# Side-chain requirements of a minibinder for an acyl carrier protein

The binder covers a largely helical surface of the acyl carrier protein from *Actinocrinis* sp., where exposed hydrophobic side chains lie beside a cluster of acidic residues and an adjoining loop. All structures and binding outcomes here are computed, and none is measured.

Target sequence: MNARMLTLAPEQREAALREWLVHRLARYLGRLDIDPLVPLAEYGIDSLVALNLYGDVEEELGLPVDVTVVLDYPTVAALAEHLSQQADDSRAQSGTIAPGGTPPRDGRNSERSRP

Starting binder, 88 residues: SVRREIRFYRRRLRWIRRKKREARRDRRELEEDIREAEEAGDEELAEAYKRQYRKLKRGMRLLDEAEETAKEILRELEELEEALEALN

Modelled complex:
């Protein structure tokens, strides 16, 4: 369940992340009816519930989450899409890739991405 | 169990505090970036950094709020644990 879903094909991974996130929120809120397209703020979540979700992402899935991500992805669906893309980027960077020809995107990653 | 919940919230507080340290570092870097963009006369870049700075400050308020709530929950759990031990 944890990091194994990150190895799925992108569409399957995004769907699995969506289900994982819904399950976690449902447990934190004591509800069974979390809609991945509804903004989390509409459920009346407080800051701790939001950060528990992101803490679980980082601790269980190994995907680092900075605090501004919380504000950029206000629905489960948006967050799942972002995490699915983040997992691809992380695997590409950490994998031993031997591409022929010119080096790929050197130095255009997170350290440059402030604005 | 109460003990499991105590361990969870202690771990979450450590995580929140780490995120606060990271955010403070990021804030300092953004402040410098804004200053440099303004000195270069690059108003579009300066405004982009300022938008990110405002977002970071909002996130830091979320971290502060979550830390306080987690501390309150942890105190209540520790009191409950003491009460349960006293019944023994």
């Amino acid at each position: 369940m944890n990091a194994r879903m990150l190895t799925l094909a992108p569409e399957q991974r995004e769907a699995a992340l969506r289900e994982w996130l819904v399950h976690r929120l449902a447990r934190y809120l004591g509800r069974l009816d979390i809609d991945p397209l509804v903004p989390l703020a509409e459920y009346g979540i407080d800051s701790l519930v939001a950060l528990n979700l992101y803490g679980d992402v980082e601790e269980e899935l190994g995907l680092p989450v900075d605090v501004t991500v919380v504000l950029d992805y206000p629905t489960v669906a948006a967050l799942a899409e972002h995490l699915s893309q983040q997992a691809d980027d992380s695997r590409a960077q950490s994998g031993t890739i031997a591409p022929g020809g010119t080096p790929p995107r050197d130095g255009r990653n997170s350290e440059r991405s402030r604005p | 169990s109460v003990r499991r919940e105590i361990r969870f919230y202690r771990r979450r507080l450590r995580w929140i505090r780490r995120k606060k340290r990271e955010a403070r570092r990021d804030r300092r870097e953004l402040e410098e970036d804004i200053r440099e963009a303004e000195e270069a006369g690059d108003e579009e870049l300066a405004e982009a950094y300022k938008r990110q700075y405002r977002k970071l400050k909002r996130g830091m308020r979320l971290l502060d709020e979550a830390e306080e709530t987690a501390k309150e929950i942890l105190r209540e759990l520790e009191e409950l644990e003491e009460a349960l031990e006293a019944l023994n």

Initially, binder helix 1 meets target residues including N52, Y54, D56, E58 and E59, while helix 2 covers target S47, L48, L51, V67, V70 and L71. Each trial mutates the template, meaning the best binder so far, and is compared with it.

## Trial 1. Positions 23 and 59

Changing A to D at position 23 and G to M at position 59 leaves the predicted hold neither tighter nor looser. On helix 2, M59 packs against target V67, T68 and L71, a surface glycine hardly reaches, while D23 on helix 1 only grazes the target loop. Binder L62 and L63 lose contacts with target L71 and V67, respectively, perhaps offsetting the gain. Neither mutation is kept.

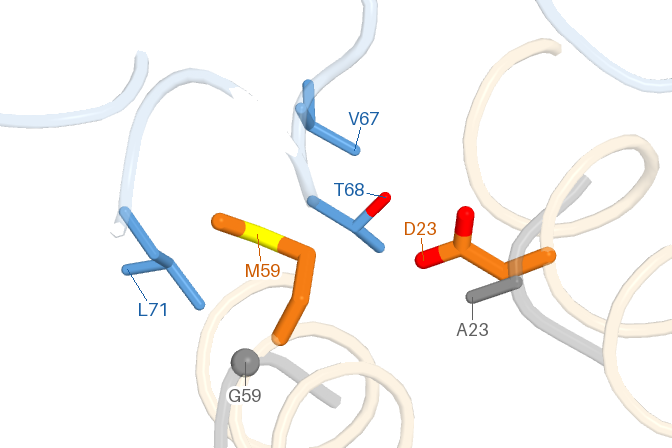
G to M at position 59 and A to D at position 23 near target V67, T68 and L71, with old side chains gray, new ones orange and target residues blue. Throughout, dashed lines are the polar contacts of just the one model drawn; the discussion ignores those that don't recur across predictions.

## Trial 2. Positions 29 and 66

The variant with E to D at position 29 and A to L at position 66 is predicted to bind far worse. No reliable complex emerges. Binder E29 has no steady partner, whereas A66 sits against target S47, L48 and L51, where leucine may be too large. The template stands.

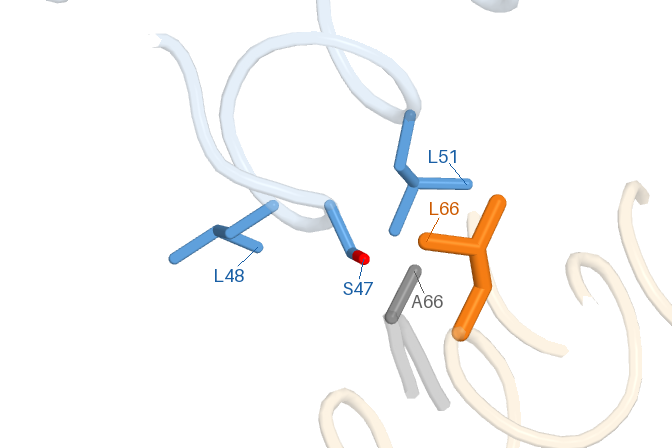
A to L at position 66, with target S47, L48 and L51.

## Trial 3. Positions 12 and 33

With R to N at position 12 and D to K at position 33, predicted binding is greatly reduced. In the template, R12 on helix 1 hydrogen-bonds to target N52 and forms salt bridges with target D56 and E59, while binder D33 lies off the interface. Short, neutral asparagine probably cannot sustain this network. The variant has no dependable placement and is dropped.

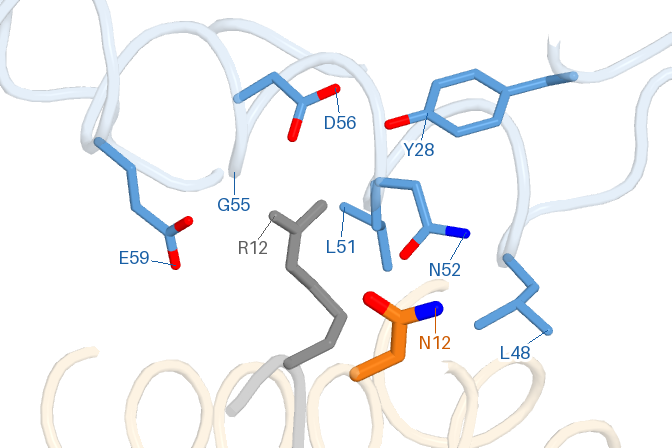
R to N at position 12, with target N52, D56 and E59.

## Trial 4. Position 58

Changing R to F at position 58 tightens the predicted hold. Arginine at this helix 2 site only brushes target L71, but phenylalanine rests against both V70 and L71. A nonpolar ring plausibly suits this hydrophobic patch better than a charged group, although binder L62 loses its packing with target L71. F58 enters the template.

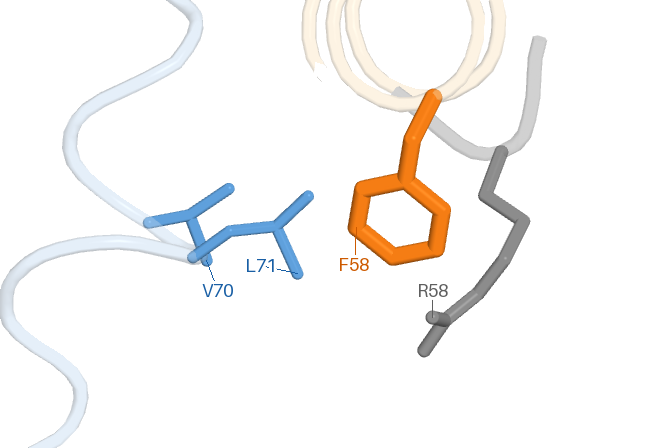
R to F at position 58, with target V70 and L71.

## Trial 5. Position 12

The variant with R to K at position 12 is predicted to bind far worse. It finds no reliable position on the target and is discarded. Lysine preserves the charge, so arginine's branched guanidinium group is probably needed to engage target N52, D56 and E59 together.

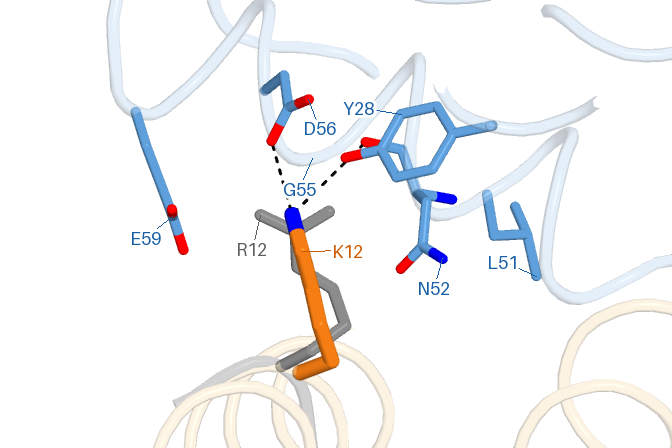
R to K at position 12, with target N52, D56 and E59.

## Trial 6. Positions 9 and 12

With Y to F at position 9 and R to Y at position 12, binding is expected to fall sharply. The bound arrangement becomes uncertain. Binder Y9 only skims target L48 and N52, so removal of the R12 salt bridges is the likelier cause, though not an isolated one. Neither mutation is retained.

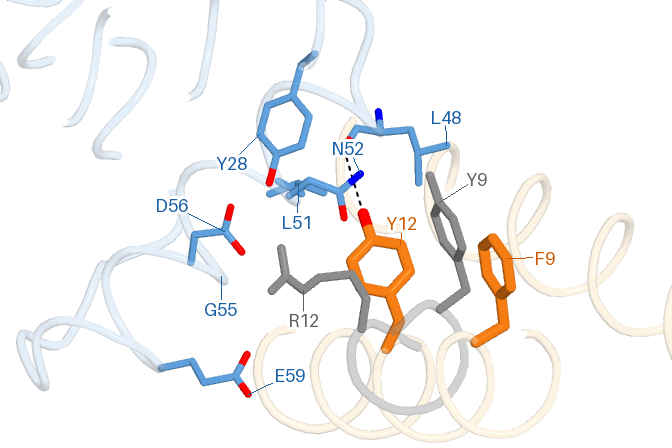
R to Y at position 12 and Y to F at position 9, with target L48, N52, D56 and E59.

## Trial 7. Position 29

Changing E to D at position 29 leaves the modelled hold about the same. Neither acidic side chain steadily contacts the target, which points to binder L66 as the cause of the loss in trial 2. The template keeps E29.

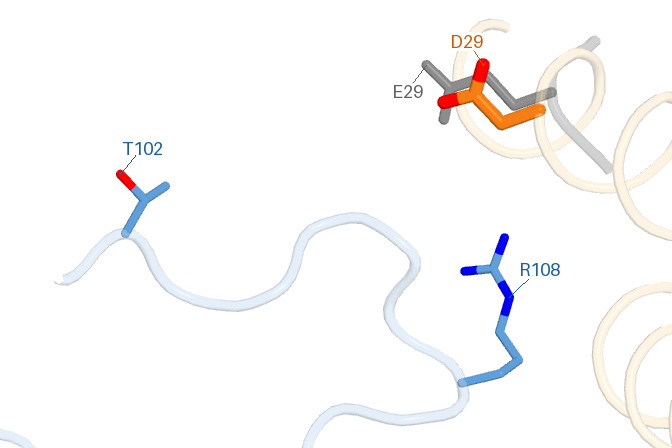
E to D at position 29, with target T102 and R108.

## Trial 8. Position 12

The variant with R to D at position 12 is computed to bind far worse. No credible complex is obtained. Aspartate puts a negative charge where arginine pairs with target D56 and E59, probably turning attraction into repulsion. R12 stays.

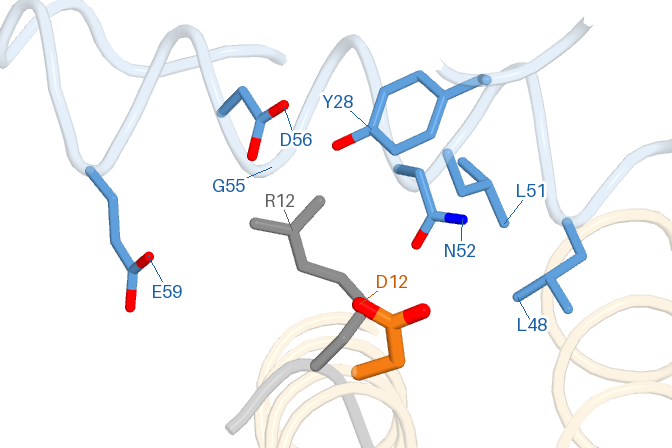
R to D at position 12, with target N52, D56 and E59.

## Trial 9. Positions 65 and 66

With E to M at position 65 and A to L at position 66, predicted binding is greatly reduced. M65 lacks glutamate's hydrogen bond to target S47, and L66 reaches target A50 and Y54 in place of L48. The binder shifts, and R12 loses its hydrogen bonds to target N52. Crowding by leucine would fit both this result and trial 2. The pair is dropped.

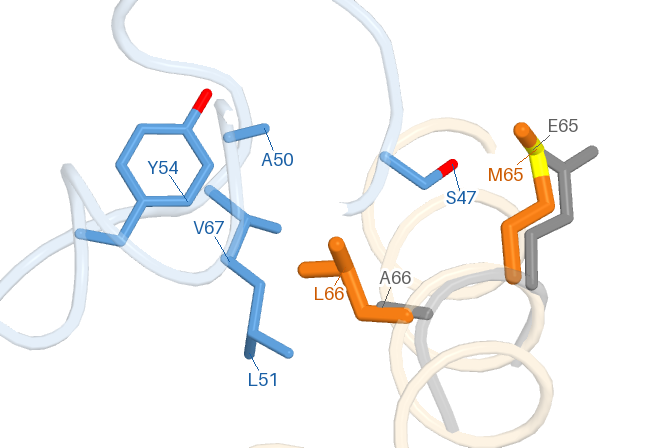
A to L at position 66 and E to M at position 65 near target S47, A50, L51 and Y54, with the old binder superposed on the new pose.

## Trial 10. Position 69

Changing T to G at position 69 makes the predicted hold neither tighter nor looser. Binder positions 69 and 70 both give up their packing against target L48, suggesting that these contacts contribute little. The template keeps T69.

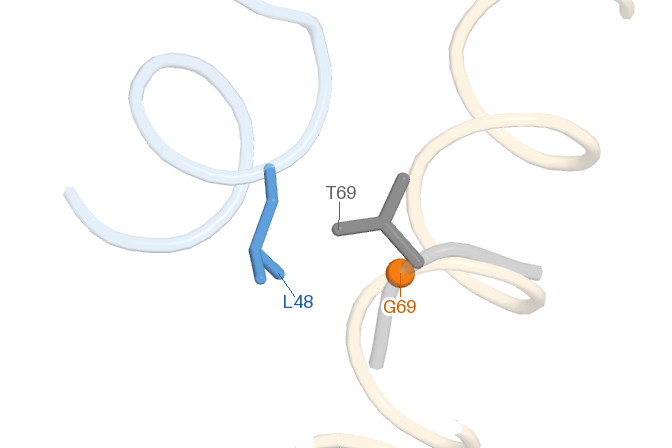
T to G at position 69, with target L48.

## Trial 11. Positions 12 and 63

The variant with R to K at position 12 and L to F at position 63 is predicted to bind far worse. K12 still bonds to target D56 and the N52 backbone, but loses the E59 salt bridge and the N52 side-chain hydrogen bond. F63, like leucine, contacts target L51 and V67. Given trial 5, lysine could explain the loss by itself. Neither mutation is kept.

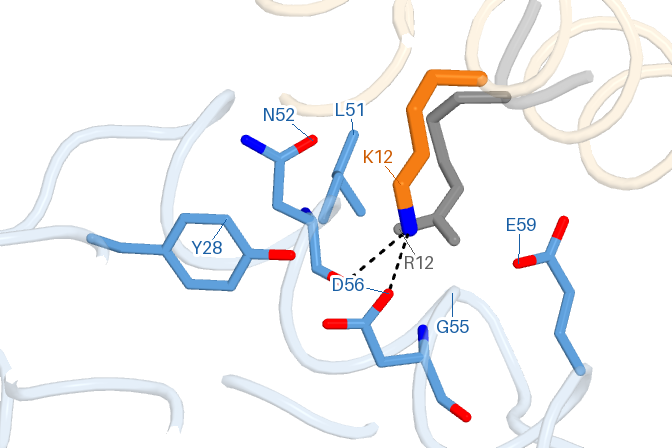
R to K at position 12, with target N52, D56 and E59.

## Trial 12. Positions 23 and 62

With A to F at position 23 and L to M at position 62, predicted binding is enhanced. F23 lies against target V67 and T68, where alanine has no steady contact. M62 trades packing on target V70 for light contacts around L51, and the binder shifts. Covering the target loop with a ring may explain the gain, but the mutations are not separated. Both enter the template.

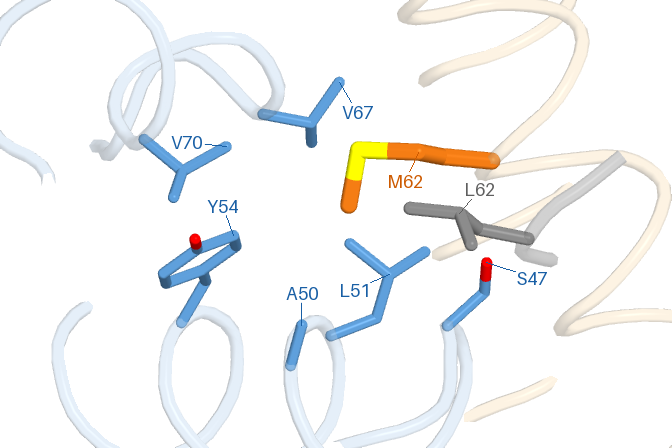
L to M at position 62, with target S47, L51, V67 and V70.

## Trial 13. Position 12

Changing R to K at position 12 makes the modelled hold far looser. K12 still touches target N52 but makes none of arginine's hydrogen bonds or salt bridges. New packing between binder M62 and target L51 apparently cannot compensate, and R12 stays.

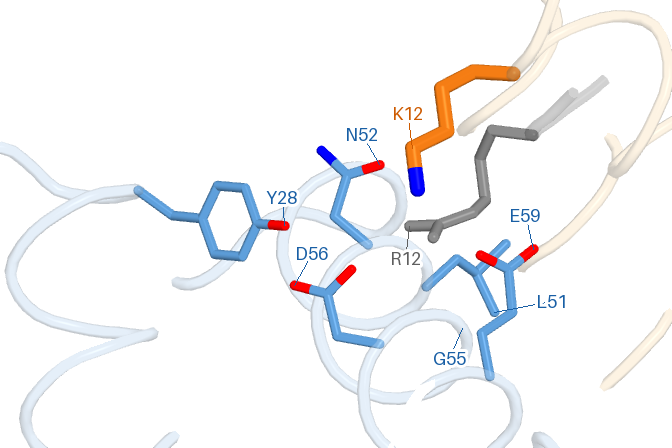
R to K at position 12, with target L51, N52, D56 and E59.

## Trial 14. Positions 11 and 29

The variant with R to S at position 11 and E to I at position 29 is predicted to bind about the same. S11 loses the salt bridge to target E59, I29 grazes target R112, and binder R12 gains a hydrogen bond to the target L51 backbone. The R11 bridge seems dispensable or compensated. The template is unchanged.

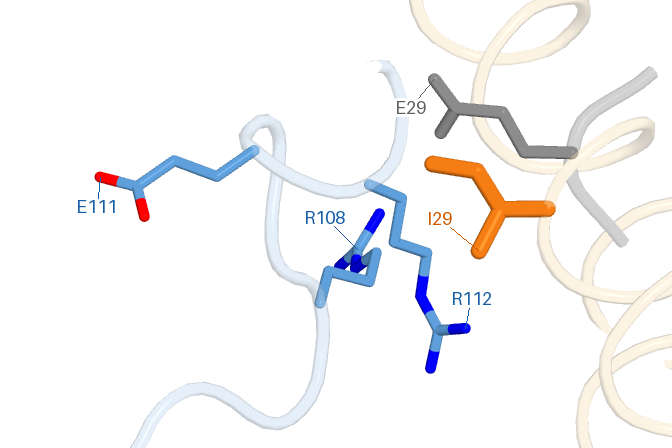
E to I at position 29, with target R108, E111 and R112.

## Trial 15. Position 63

With L to Y at position 63, predicted binding is reduced. Tyrosine keeps the contacts with target L51 and V67, and binder M62 gains packing, but R12 loses its packing and side-chain hydrogen bond with target N52. The larger residue on helix 2 may disturb the seating of helix 1. L63 is retained.

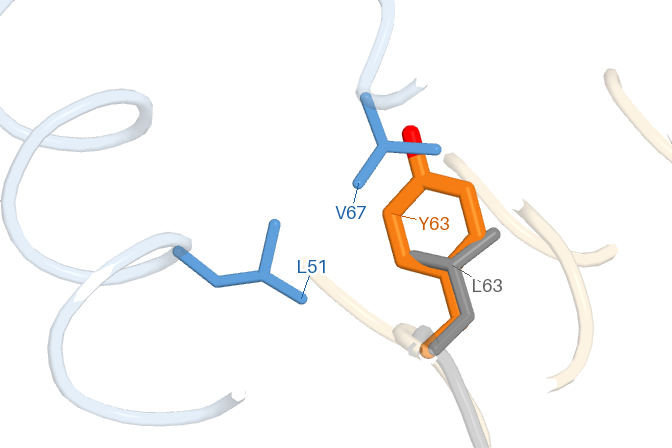
L to Y at position 63, with target L51 and V67.

## Trial 16. Positions 23 and 62

Changing F to L at position 23 and M to L at position 62 leaves the computed hold about the same. L23 only brushes target V67, but L62 settles against target S47 and L51, and binder K19 against target V67. These gains may balance the lost ring contacts. The template stands.

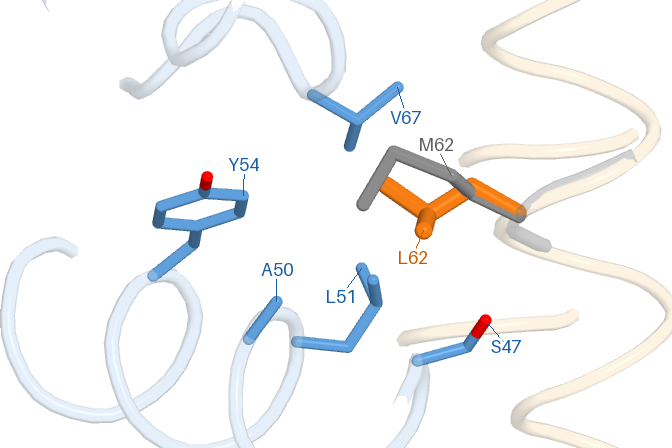
M to L at position 62, with target S47, L51 and V67.

## Trial 17. Position 30

The variant with L to I at position 30 is expected to bind about as well as the template. I30 on helix 1 gains a contact with target R112, which may count for little because this terminal segment is probably flexible. L30 stays.

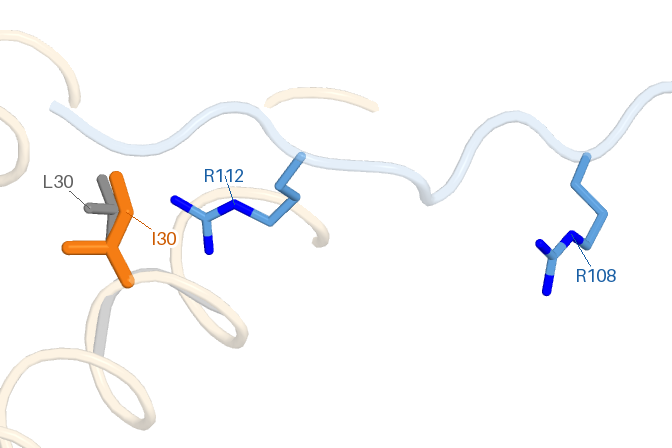
L to I at position 30, with target R108 and R112.

## Trial 18. Position 22

With E to K at position 22, predicted binding is maintained. Neither residue at this helix 1 site steadily touches the target. Binder R18 loses its salt bridge to target E58, apparently at little cost. The mutation is not carried forward.

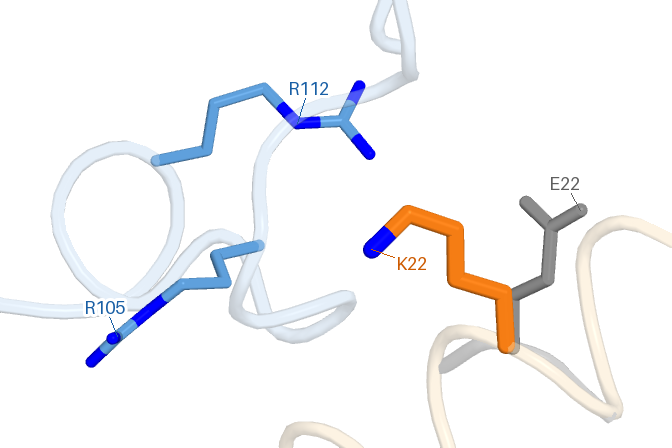
E to K at position 22, with target R105 and R112.

## Trial 19. Positions 15 and 58

Changing W to L at position 15 and F to I at position 58 makes the predicted hold far looser. W15 on helix 1 spans target L51, Y54, G55, E58 and V67 and hydrogen-bonds to E58, whereas leucine makes only glancing contacts. I58 keeps target L71 but loses V70. Both smaller side chains may contribute by leaving surface uncovered, and neither is kept.

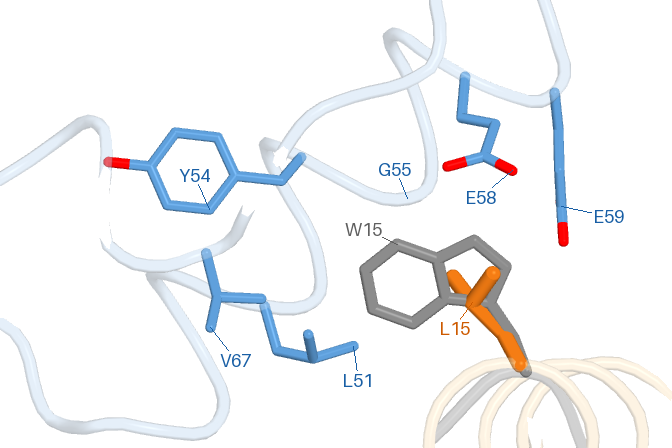
W to L at position 15, with target L51, Y54, E58 and V67.

## The resulting design

The best design comes from trial 12 and carries A to F at position 23, R to F at position 58 and L to M at position 62. It is predicted to bind far better than the starting binder, with a confidently modelled interface.

Final sequence: SVRREIRFYRRRLRWIRRKKREFRRDRRELEEDIREAEEAGDEELAEAYKRQYRKLKFGMRMLDEAEETAKEILRELEELEEALEALN

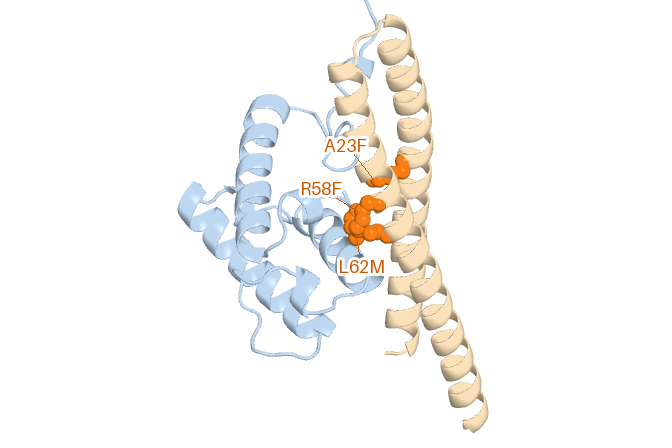
The whole final complex, with the target pale blue, the binder pale orange and side chains that differ from the start as orange spheres.

## What the target wants from a binder

The predictions most clearly favor arginine at binder position 12, linking target N52, D56 and E59. Every variant replacing it, even with lysine, fares far worse.

They also favor hydrophobic cover beside this polar anchor. F58 suits target V70 and L71, and L63 suits target L51 and V67. Paired mutations give less direct support to tryptophan at position 15, small alanine at position 66, and a sizeable nonpolar residue at position 23 accompanied by methionine or leucine at 62. Binder positions 11, 22, 29, 30 and 69 tolerate the substitutions tried.

The changes to avoid, according to the predictions, are replacing R12, placing tyrosine at position 63, shrinking W15 and F58 together, and probably enlarging A66. Added packing appears worthwhile only when the R12 network stays intact.